A phenylalanine on the C-terminal helix of the target, a bacterial bifunctional 4-hydroxy-2-oxoglutarate aldolase/2-dehydro-3-deoxy-phosphogluconate aldolase, lay at the centre of the site covered by an 89-residue minibinder. All structures and binding effects described here were computed rather than measured, and may be mistaken.

Target sequence: MMQENVSSVLMGKILSSSPFLASVTLKTADAWQEVGEFAMRAGLSSIEVLLRTSHAERGVYQLKEHYPSLTIGLGTVLTLDGFQKALDCGADFAVSPGSLPSLLEIAASSSIAYIPGVMTPSEIMQAYALGFKNAKLFPAGYLGISFIKSLEGPYPDMKYCASGSVGEENWSEFAQCKSVTCISGTWIIPSETLDDLSAKLYIERLEQKHFQFAKYKIFI

Starting binder: GFEEIMEEFDELEEMAEEIKKLMRSSSPEARKEAKRLMLELVRKFVEVFREIQKYHDEFSEDEKERLKDRIMELFDDYDEFTRKNRRRR

Structure prediction before any mutation:
């Protein structure tokens, strides 16, 4: 067994309390406010802010400043520059949608939590060799349940955050895989402002999903 | 700690017993209250389960087994509530 690196250990702690990891795009300078309020109201533990707009880095800073109980990450980290942005804005963790060898090496020696994206056994093997025991399986919905189960033999101690085409209609299938410890998606926090009744109902459905997730994992 | 979590389960089990009592009634008011308590039970359990996951490695094997037993009992109760509520529609 490969020794788990510090970044992966930190990431595992974050993921263990985040069965649903919300990914958000901050479309305006103030969008972080509504996102943070929703997360607190819904009882979410973690948010991944995507590097998709110029508001992402400041959004991470503002979310951490105003909602200190939340764990805030920077996602869509494609380059070493993006990784540096995660460090500079004070992100608790960084997320890549794929595996760049130079990012894996920098993150493995870093004190910031990191989760690489993987799609193939070779990408998993590469991350595993550097001590990463958590990976974002992307796009999990397209790869399917049979693919995930086939990975459990050669990589029995790997854990996956299932992301990409994993939503309302199929999340529970992925949650039932023993190696899937987290579901990630842009649907977890609604992308549009909801009125109070709609937000209440959305949160109730999220709470039901968390309850069901716990049921699937109680015997691990 | 462990004892605080066990106290939270005492509260969850009290809520489950009240839900059982309300579900024996045919009144619309009892049905509405039972649904409200079921939602509250879900919310509280999710909070408690996060605490369990956060500190799980610090618990003894005996403590883990006691937690498992209480969690299973609560899920059995909840499954019964959702089955009965669906049939009374």
């Amino acid at each position: 067994m490969m020794q788990e690196n510090v970044s992966s250990v930190l990431m595992g702690k974050i993921l263990s309390s985040s069965p649903f990891l919300a990914s958000v795009t901050l479309k305006t300078a103030d969008a972080w406010q509504e996102v943070g309020e929703f997360a607190m109201r819904a009882g979410l533990s973690s948010i991944e802010v995507l590097l998709r707009t110029s508001h992402a880095e400041r959004g991470v800073y503002q979310l951490k400043e105003h909602y200190p109980s939340l764990t805030i990450g920077l996602g869509t980290v494609l380059t070493l520059d993006g990784f540096q942005k995660a460090l500079d804005c004070g992100a608790d963790f960084a997320v890549s949608p794929g595996s760049l060898p130079s990012l894996l090496e920098i993150a493995a020696s870093s004190s910031i939590a990191y989760i690489p994206g993987v799609m193939t056994p070779s990408e998993i093997m590469q991350a595993y060799a550097l001590g990463f025991k958590n990976a974002k399986l992307f796009p999990a919905g397209y790869l399917g349940i049979s693919f995930i189960k086939s990975l459990e033999g050669p990589y029995p101690d790997m854990k996956y955050c299932a992301s990409g085409s994993v939503g309302e209609e199929n999340w529970s299938e992925f949650a039932q895989c023993k190696s899937v410890t987290c579901i990630s998606g842009t649907w977890i926090i609604p992308s549009e402002t909801l009125d109070d009744l709609s937000a209440k109902l959305y949160i109730e459905r999220l709470e039901q999903k968390h309850f069901q997730f716990a049921k699937y994992k109680i015997f691990i | 700690g462990f004892e605080e979590i066990m106290e939270e389960f005492d509260e969850l089990e009290e809520m489950a017993e009240e839900i059982k009592k309300l579900m024996r009634s045919s009144s619309p008011e009892a049905r509405k209250e039972a649904k409200r308590l079921m939602l509250e039970l879900v919310r509280k359990f999710v909070e408690v389960f996060r605490e369990i996951q956060k500190y799980h490695d610090e618990f003894s094997e005996d403590e883990k087994e006691r937690l498992k037993d209480r969690i299973m009992e609560l899920f059995d109760d909840y499954d019964e509530f959702t089955r009965k509520n669906r049939r009374r529609r």

In the starting design, which served as the first lead, binder V42, F45 and V46 on helix 2 and F75 and Y78 on helix 3 surrounded that phenylalanine, target F211. Binder R43 and D79 formed salt bridges with target E207 and K215, respectively. Every mutation was in the binder, and each mutant was built from and compared with the current lead.

## Mutant 1: R50E

R50E decreased predicted affinity. On helix 2, R50 had hydrogen-bonded to the backbone of target G43, and with glutamate there the binder could not be placed reliably. Glutamate cannot donate such a bond, which may have mattered in this starting interface. The mutation was dropped.

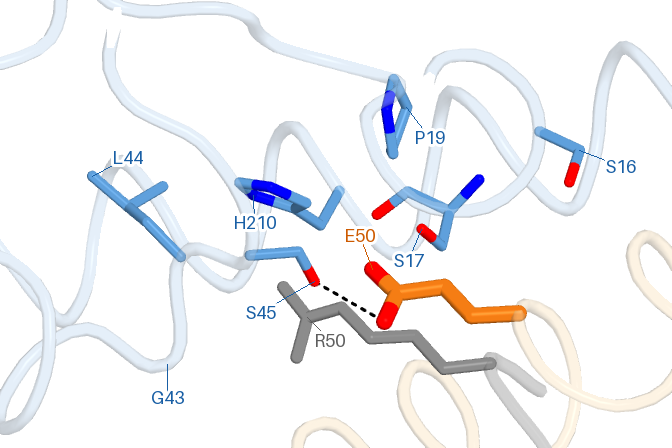
R50E near target S17, G43, S45 and H210, with the old side chain in gray, the new one in orange and target residues in blue. The close-ups each come from a single predicted structure, whose polar contacts are dashed; only those that persist from model to model count as bonds in the text.

## Mutant 2: L41F+R43K+V46Q

Predicted binding was weaker with L41F+R43K+V46Q. In the starting helix 2, L41 had grazed target F211, R43 had paired with target E207, and V46 had rested on target H210 and F211. The mutant had no dependable binding mode, so the loss could not be traced to any one change. The starting design was retained.

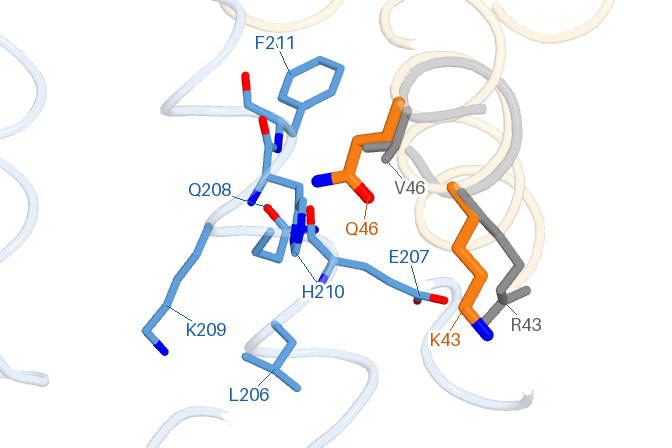
V46Q and R43K, overlaid on the earlier design's pose, beside target E207, H210 and F211.

## Mutant 3: E47R+F49W+D69Q

E47R+F49W+D69Q increased predicted affinity and became the current lead. On helix 2, W49 lay against target A214 as the phenylalanine had, while binder positions 47 and 69 made no lasting target contact before or after. The larger indole may have buried more surface, but its contribution was not isolated.

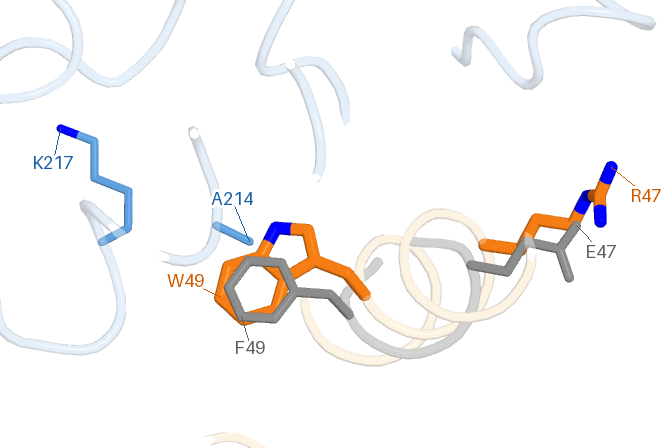
F49W and E47R, with target A214 and K217.

## Mutant 4: L39N+M72I

With L39N+M72I, predicted binding was stronger, and both mutations were carried forward. On helix 2, L39 had packed against target E204, whereas N39 only brushed target E204 and Q208. On helix 3, I72 kept the methionine's contact with target F219. A polar residue may suit that polar edge, or isoleucine may pack more rigidly, but the contacts showed no clear cause.

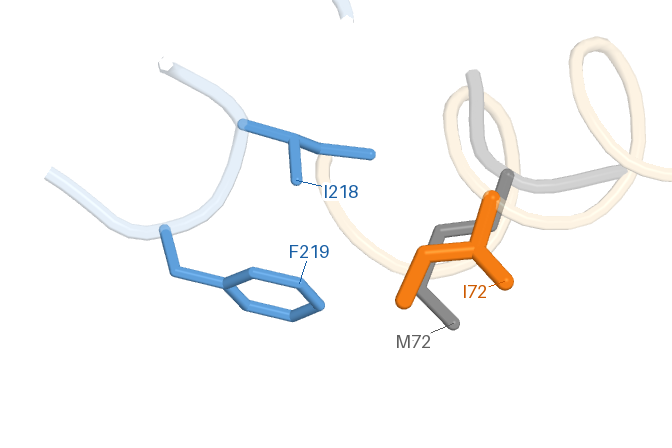
M72I beside target I218 and F219.

## Mutant 5: R43H+I71F+D79Y

Predicted affinity decreased for R43H+I71F+D79Y, which was set aside. H43 made a hydrogen bond to target E207 in place of the salt bridge, and Y79 scarcely reached target K215, the aspartate's former partner. F71 stayed on target I218, while binder V46 lost target F211. The missing charge pairs were a plausible cause, although neither was tested alone.

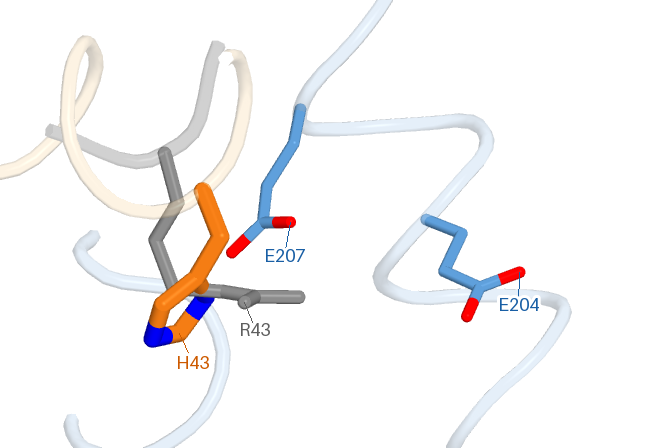
R43H near target E204 and E207.

## Mutant 6: Y78R

Y78R made predicted binding much weaker and was rejected. The helix 3 tyrosine had both leaned on target F211 and hydrogen-bonded to target Q208. Arginine kept only the F211 contact, and binder V46 slipped off that same ring. A flexible, charged chain probably substituted poorly for a flat ring with a well-placed hydroxyl.

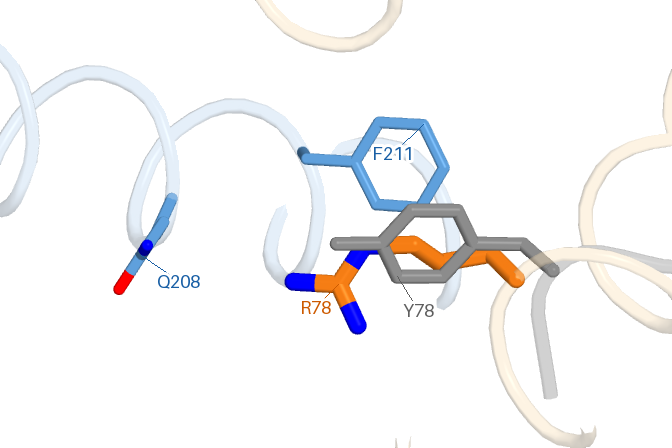
Y78R with target Q208 and F211.

## Mutant 7: R50E

In the updated background, R50E left predicted affinity about the same, and the current lead was kept. R50 had touched target S17 and bonded to the backbone of target G43, whereas E50 lay against target H210. Binder V46 again lost target F211, suggesting that this contact was dispensable. The mutations adopted earlier may have reduced the dependence on R50.

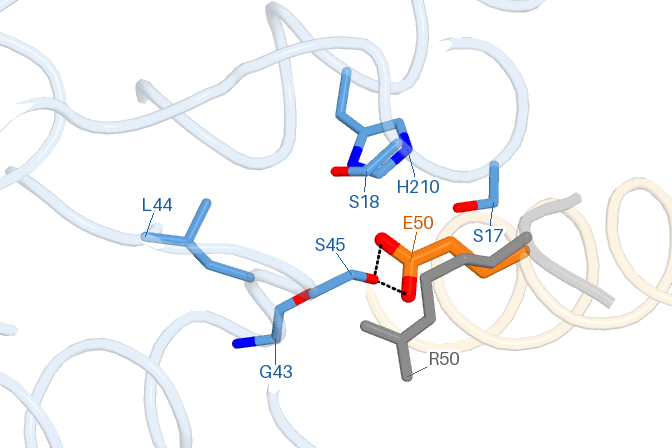
R50E among target S17, G43, S45 and H210.

## Mutant 8: K54W

K54W produced a large increase in predicted affinity and was adopted. The helix 2 lysine had made no persistent contact, but tryptophan settled against target K13, I14 and S17, on a helix near the N-terminus. Binder Q53 also gained target S17 and binder R47 bonded to the backbone of target R41, while binder V46 left target F211. The indole probably extended the interface by covering the isoleucine and the aliphatic stem of the target lysine.

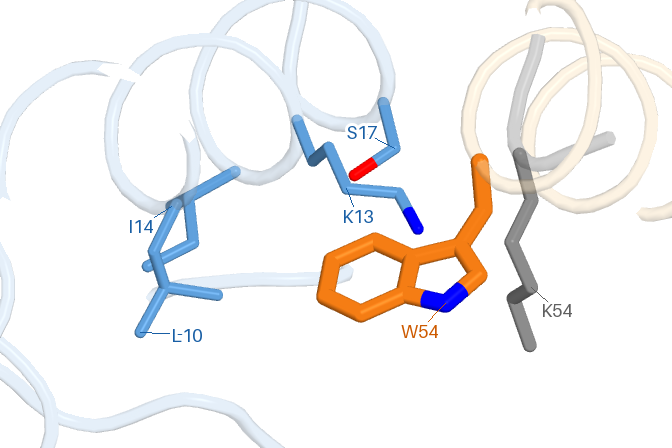
K54W beside target L10, K13, I14 and S17.

## Mutant 9: V42L+Y78L

Predicted binding was far weaker for V42L+Y78L, and neither mutation was kept. Both leucines touched target F211, but position 42 lost target E207 and Q208, and position 78 lost its hydrogen bond to the latter. Binder R47 and I72 parted from target R41 and F219, respectively, while binder H56 reached target I220. These scattered changes suggested a shifted fit, for which either leucine could have been responsible.

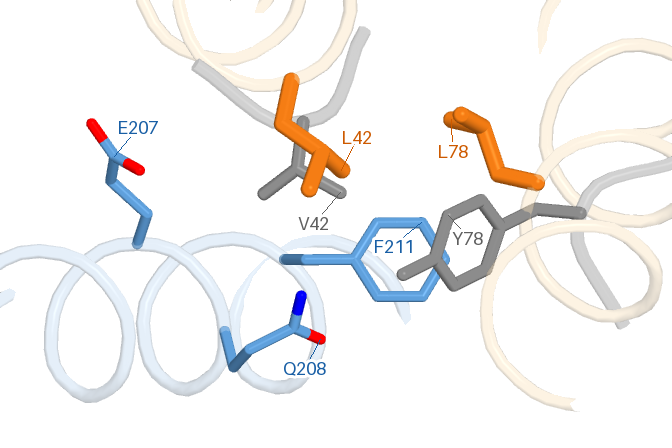
V42L and Y78L with target E207, Q208 and F211.

## Mutant 10: R43Q+E58N+I71F

R43Q+E58N+I71F sharply decreased predicted affinity and was discarded. Q43 still touched target E207 but formed no salt bridge, and N58 lost the glutamate's faint contact with target K13. F71 remained on target I218, although binder I72 lost that residue and binder R47 lost its bond to target R41. As in mutant 5, removal of R43 coincided with I71F, so lost charge and added bulk could not be separated.

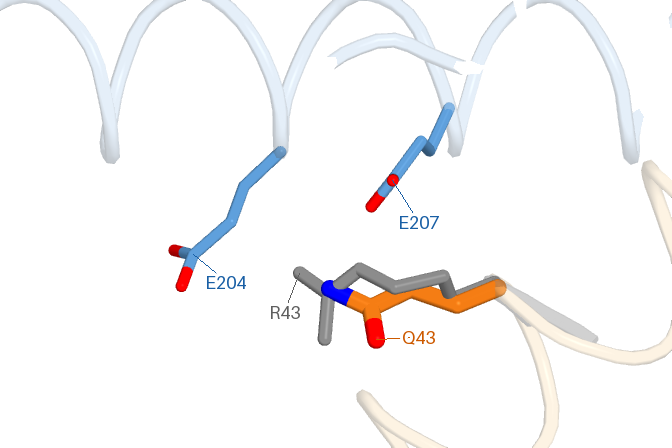
R43Q near target E204 and E207.

## Mutant 11: F45W

With F45W, predicted binding was much weaker, so the current lead stood. F45 had sat on helix 2 against target F211 and A214, and the mutant yielded no trustworthy complex. This central space was probably too tight for an indole.

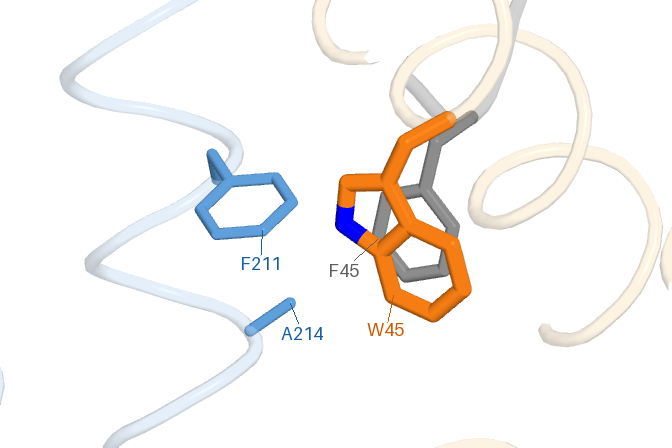
F45W with target F211 and A214.

## Mutant 12: W54R

Predicted affinity decreased greatly with W54R, and tryptophan was retained. Its packing against target K13, I14 and S17 disappeared, and arginine, like the original lysine, found no stable partner. The patch appeared to prefer a broad nonpolar ring to a positive charge, which target K13 may also repel.

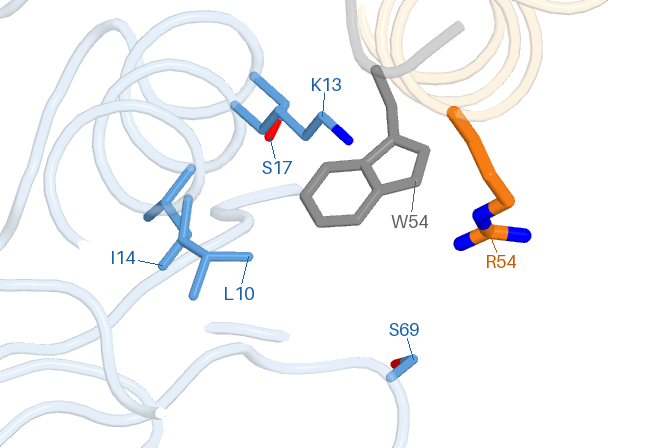
W54R beside target L10, K13, I14 and S17.

## Mutant 13: F45W+K68M

F45W+K68M gave far weaker predicted binding and was not adopted. F45 had contacted target F211 and A214, and K68 on helix 3 had skimmed target I218, but the mutant's placement was uncertain. F45W alone had behaved similarly, so it was the likely cause, with no evident rescue by K68M.

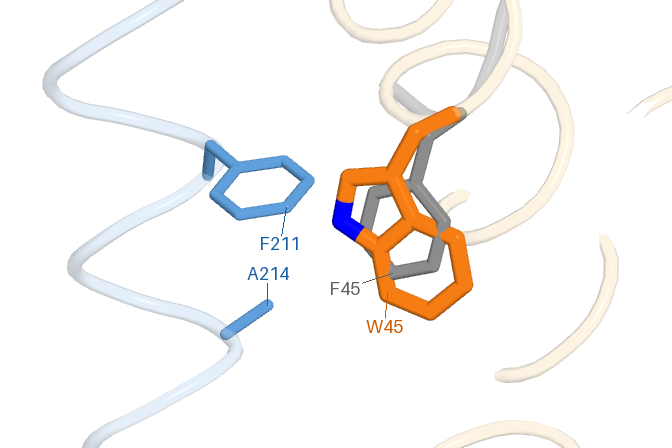
F45W, from the double mutant, with target F211 and A214.

## Mutant 14: V46N

Predicted affinity increased with V46N, which became the current lead. Valine on helix 2 had simply rested on target E207 and H210. Asparagine stayed against H210 and hydrogen-bonded both to it and to the E207 backbone. Binder W49 gained target H210 and binder W54 gained target L10, while binder R47 and F75 lost target R41 and I218, respectively. The short amide probably satisfied polar groups that valine could only cover.

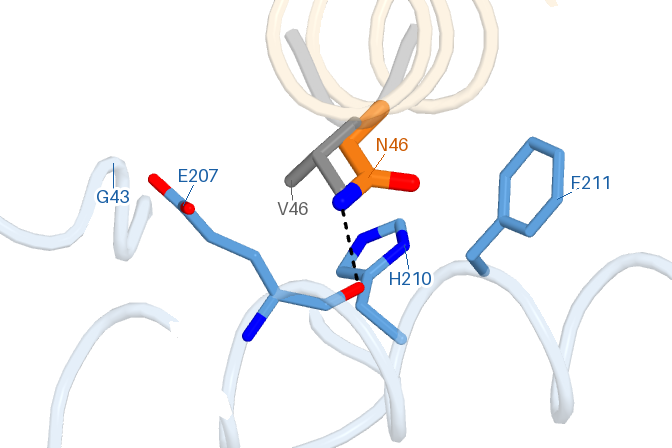
V46N among target G43, E207, H210 and F211.

## Mutant 15: N46V+W49Y

N46V+W49Y weakened predicted binding, so N46 and W49 stayed. The return to valine removed the hydrogen bonds to target E207 and H210. Y49 touched only target A214, whereas tryptophan had also spanned target H210, K217 and I218, and binder W54 lost target L10. New contacts from binder V42 to target Q208, and from binder R47 to the backbone of target M40 and R41, did not compensate. The reversion alone could explain the decline, leaving the cost of tyrosine uncertain.

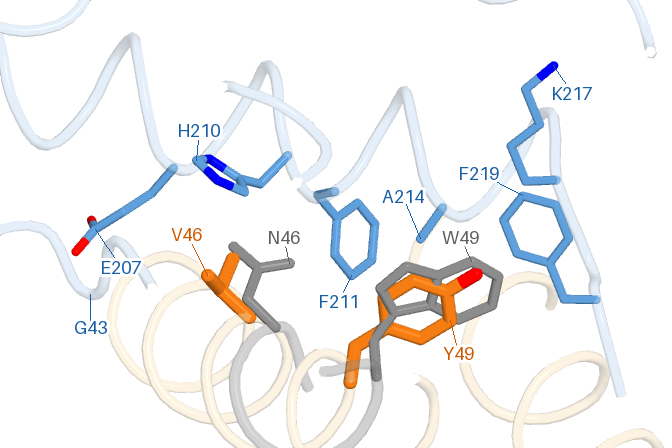
W49Y and N46V with target E207, H210, A214 and K217.

## Mutant 16: V42N

V42N caused a large decrease in predicted affinity and was rejected. Asparagine kept the valine's contact with target F211 but lost target E207, while binder F75 regained target I218. Unlike N46, one turn along helix 2, this amide made no hydrogen bond to the target and was probably shielded from water without compensation.

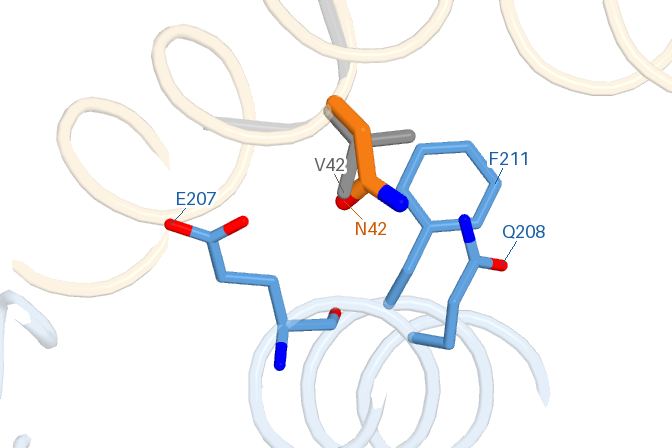
V42N near target E207, Q208 and F211.

## Mutant 17: D62E+K84M

Predicted binding was essentially unchanged by D62E+K84M, and the current lead remained. Neither helix 3 position engaged the target consistently, before or after mutation. Elsewhere, binder K68 gained target I218, binder W54 lost target L10, and binder E58 lost a salt bridge with target K13, with little net effect.

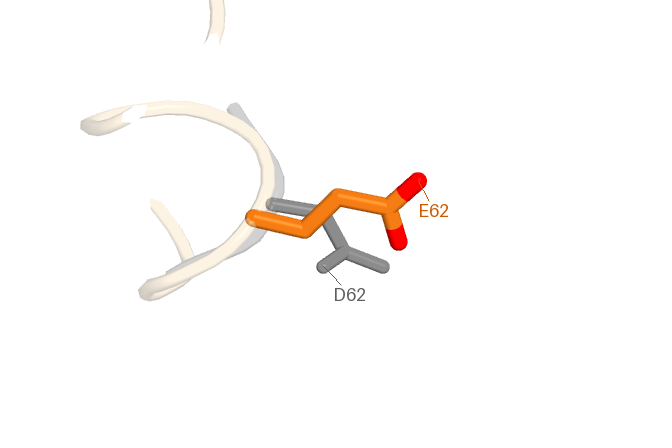
D62E, with no target residue near enough to be shown.

## Mutant 18: R50E

Tested in this background, R50E made no appreciable difference to predicted affinity and was not carried forward. Glutamate stayed against target S17 and hydrogen-bonded to target S45 instead of the target G43 backbone. Binder N46 lost its hydrogen bond to target H210, binder W49 lost its packing there, and binder E58 no longer paired with target K13. The new bond may have helped offset these losses.

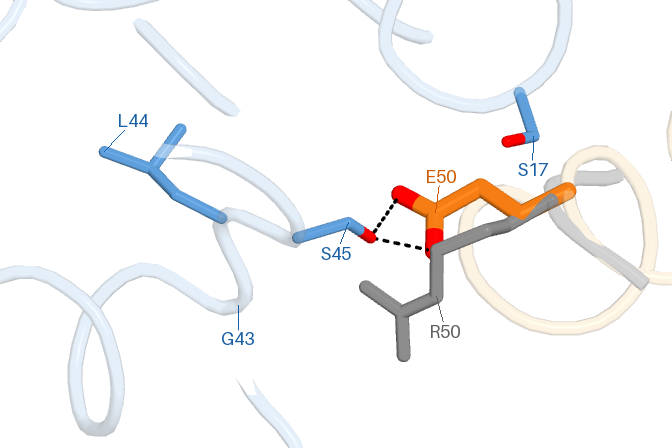
R50E beside target S17, G43, L44 and S45.

## The best design and the preferences of the site

Mutant 14 was the best design overall, carrying L39N+V46N+E47R+F49W+K54W+D69Q+M72I. Its predicted binding was far stronger than that of the starting design, and its interface was modelled with confidence.

Final binder: GFEEIMEEFDELEEMAEEIKKLMRSSSPEARKEAKRLMNELVRKFNRVWREIQWYHDEFSEDEKERLKQRIIELFDDYDEFTRKNRRRR

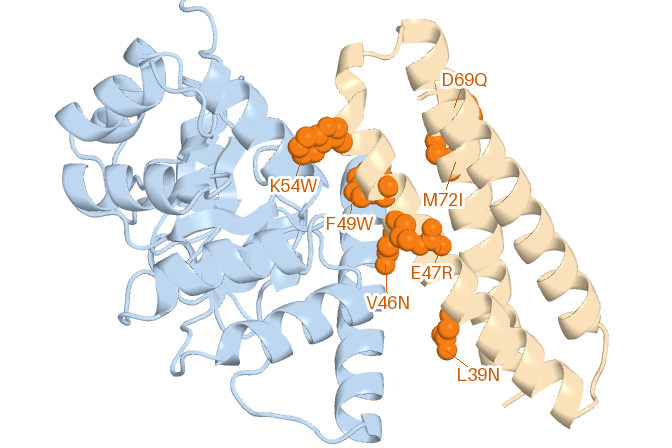
The whole final complex, with the target in pale blue, the binder in pale orange and side chains that differ from the start as orange spheres.

The predictions favored a closely fitted nonpolar core around target F211 and A214, made from a small valine at binder position 42, phenylalanine at 45, the unvaried F75, and a tyrosine at 78 that also bonded to target Q208. Beside this core, they favored asparagine at binder position 46 for hydrogen bonds to target E207 and H210. Tryptophan at 54, covering target L10, K13 and I14, gave the largest predicted gain. Evidence from combined mutations also supported a broad ring at binder position 49, isoleucines at 71 and 72 near target I218 and F219, and the charges of binder R43 and D79 opposite target E207 and K215.

The predictions argued against tryptophan at binder position 45, asparagine at 42, arginine at 78 and a positive charge at 54, while position 50 tolerated glutamate only in the improved backgrounds. Added bulk appeared useful where it reached uncovered target surface, and added polarity near the core where a hydrogen-bond partner lay within reach.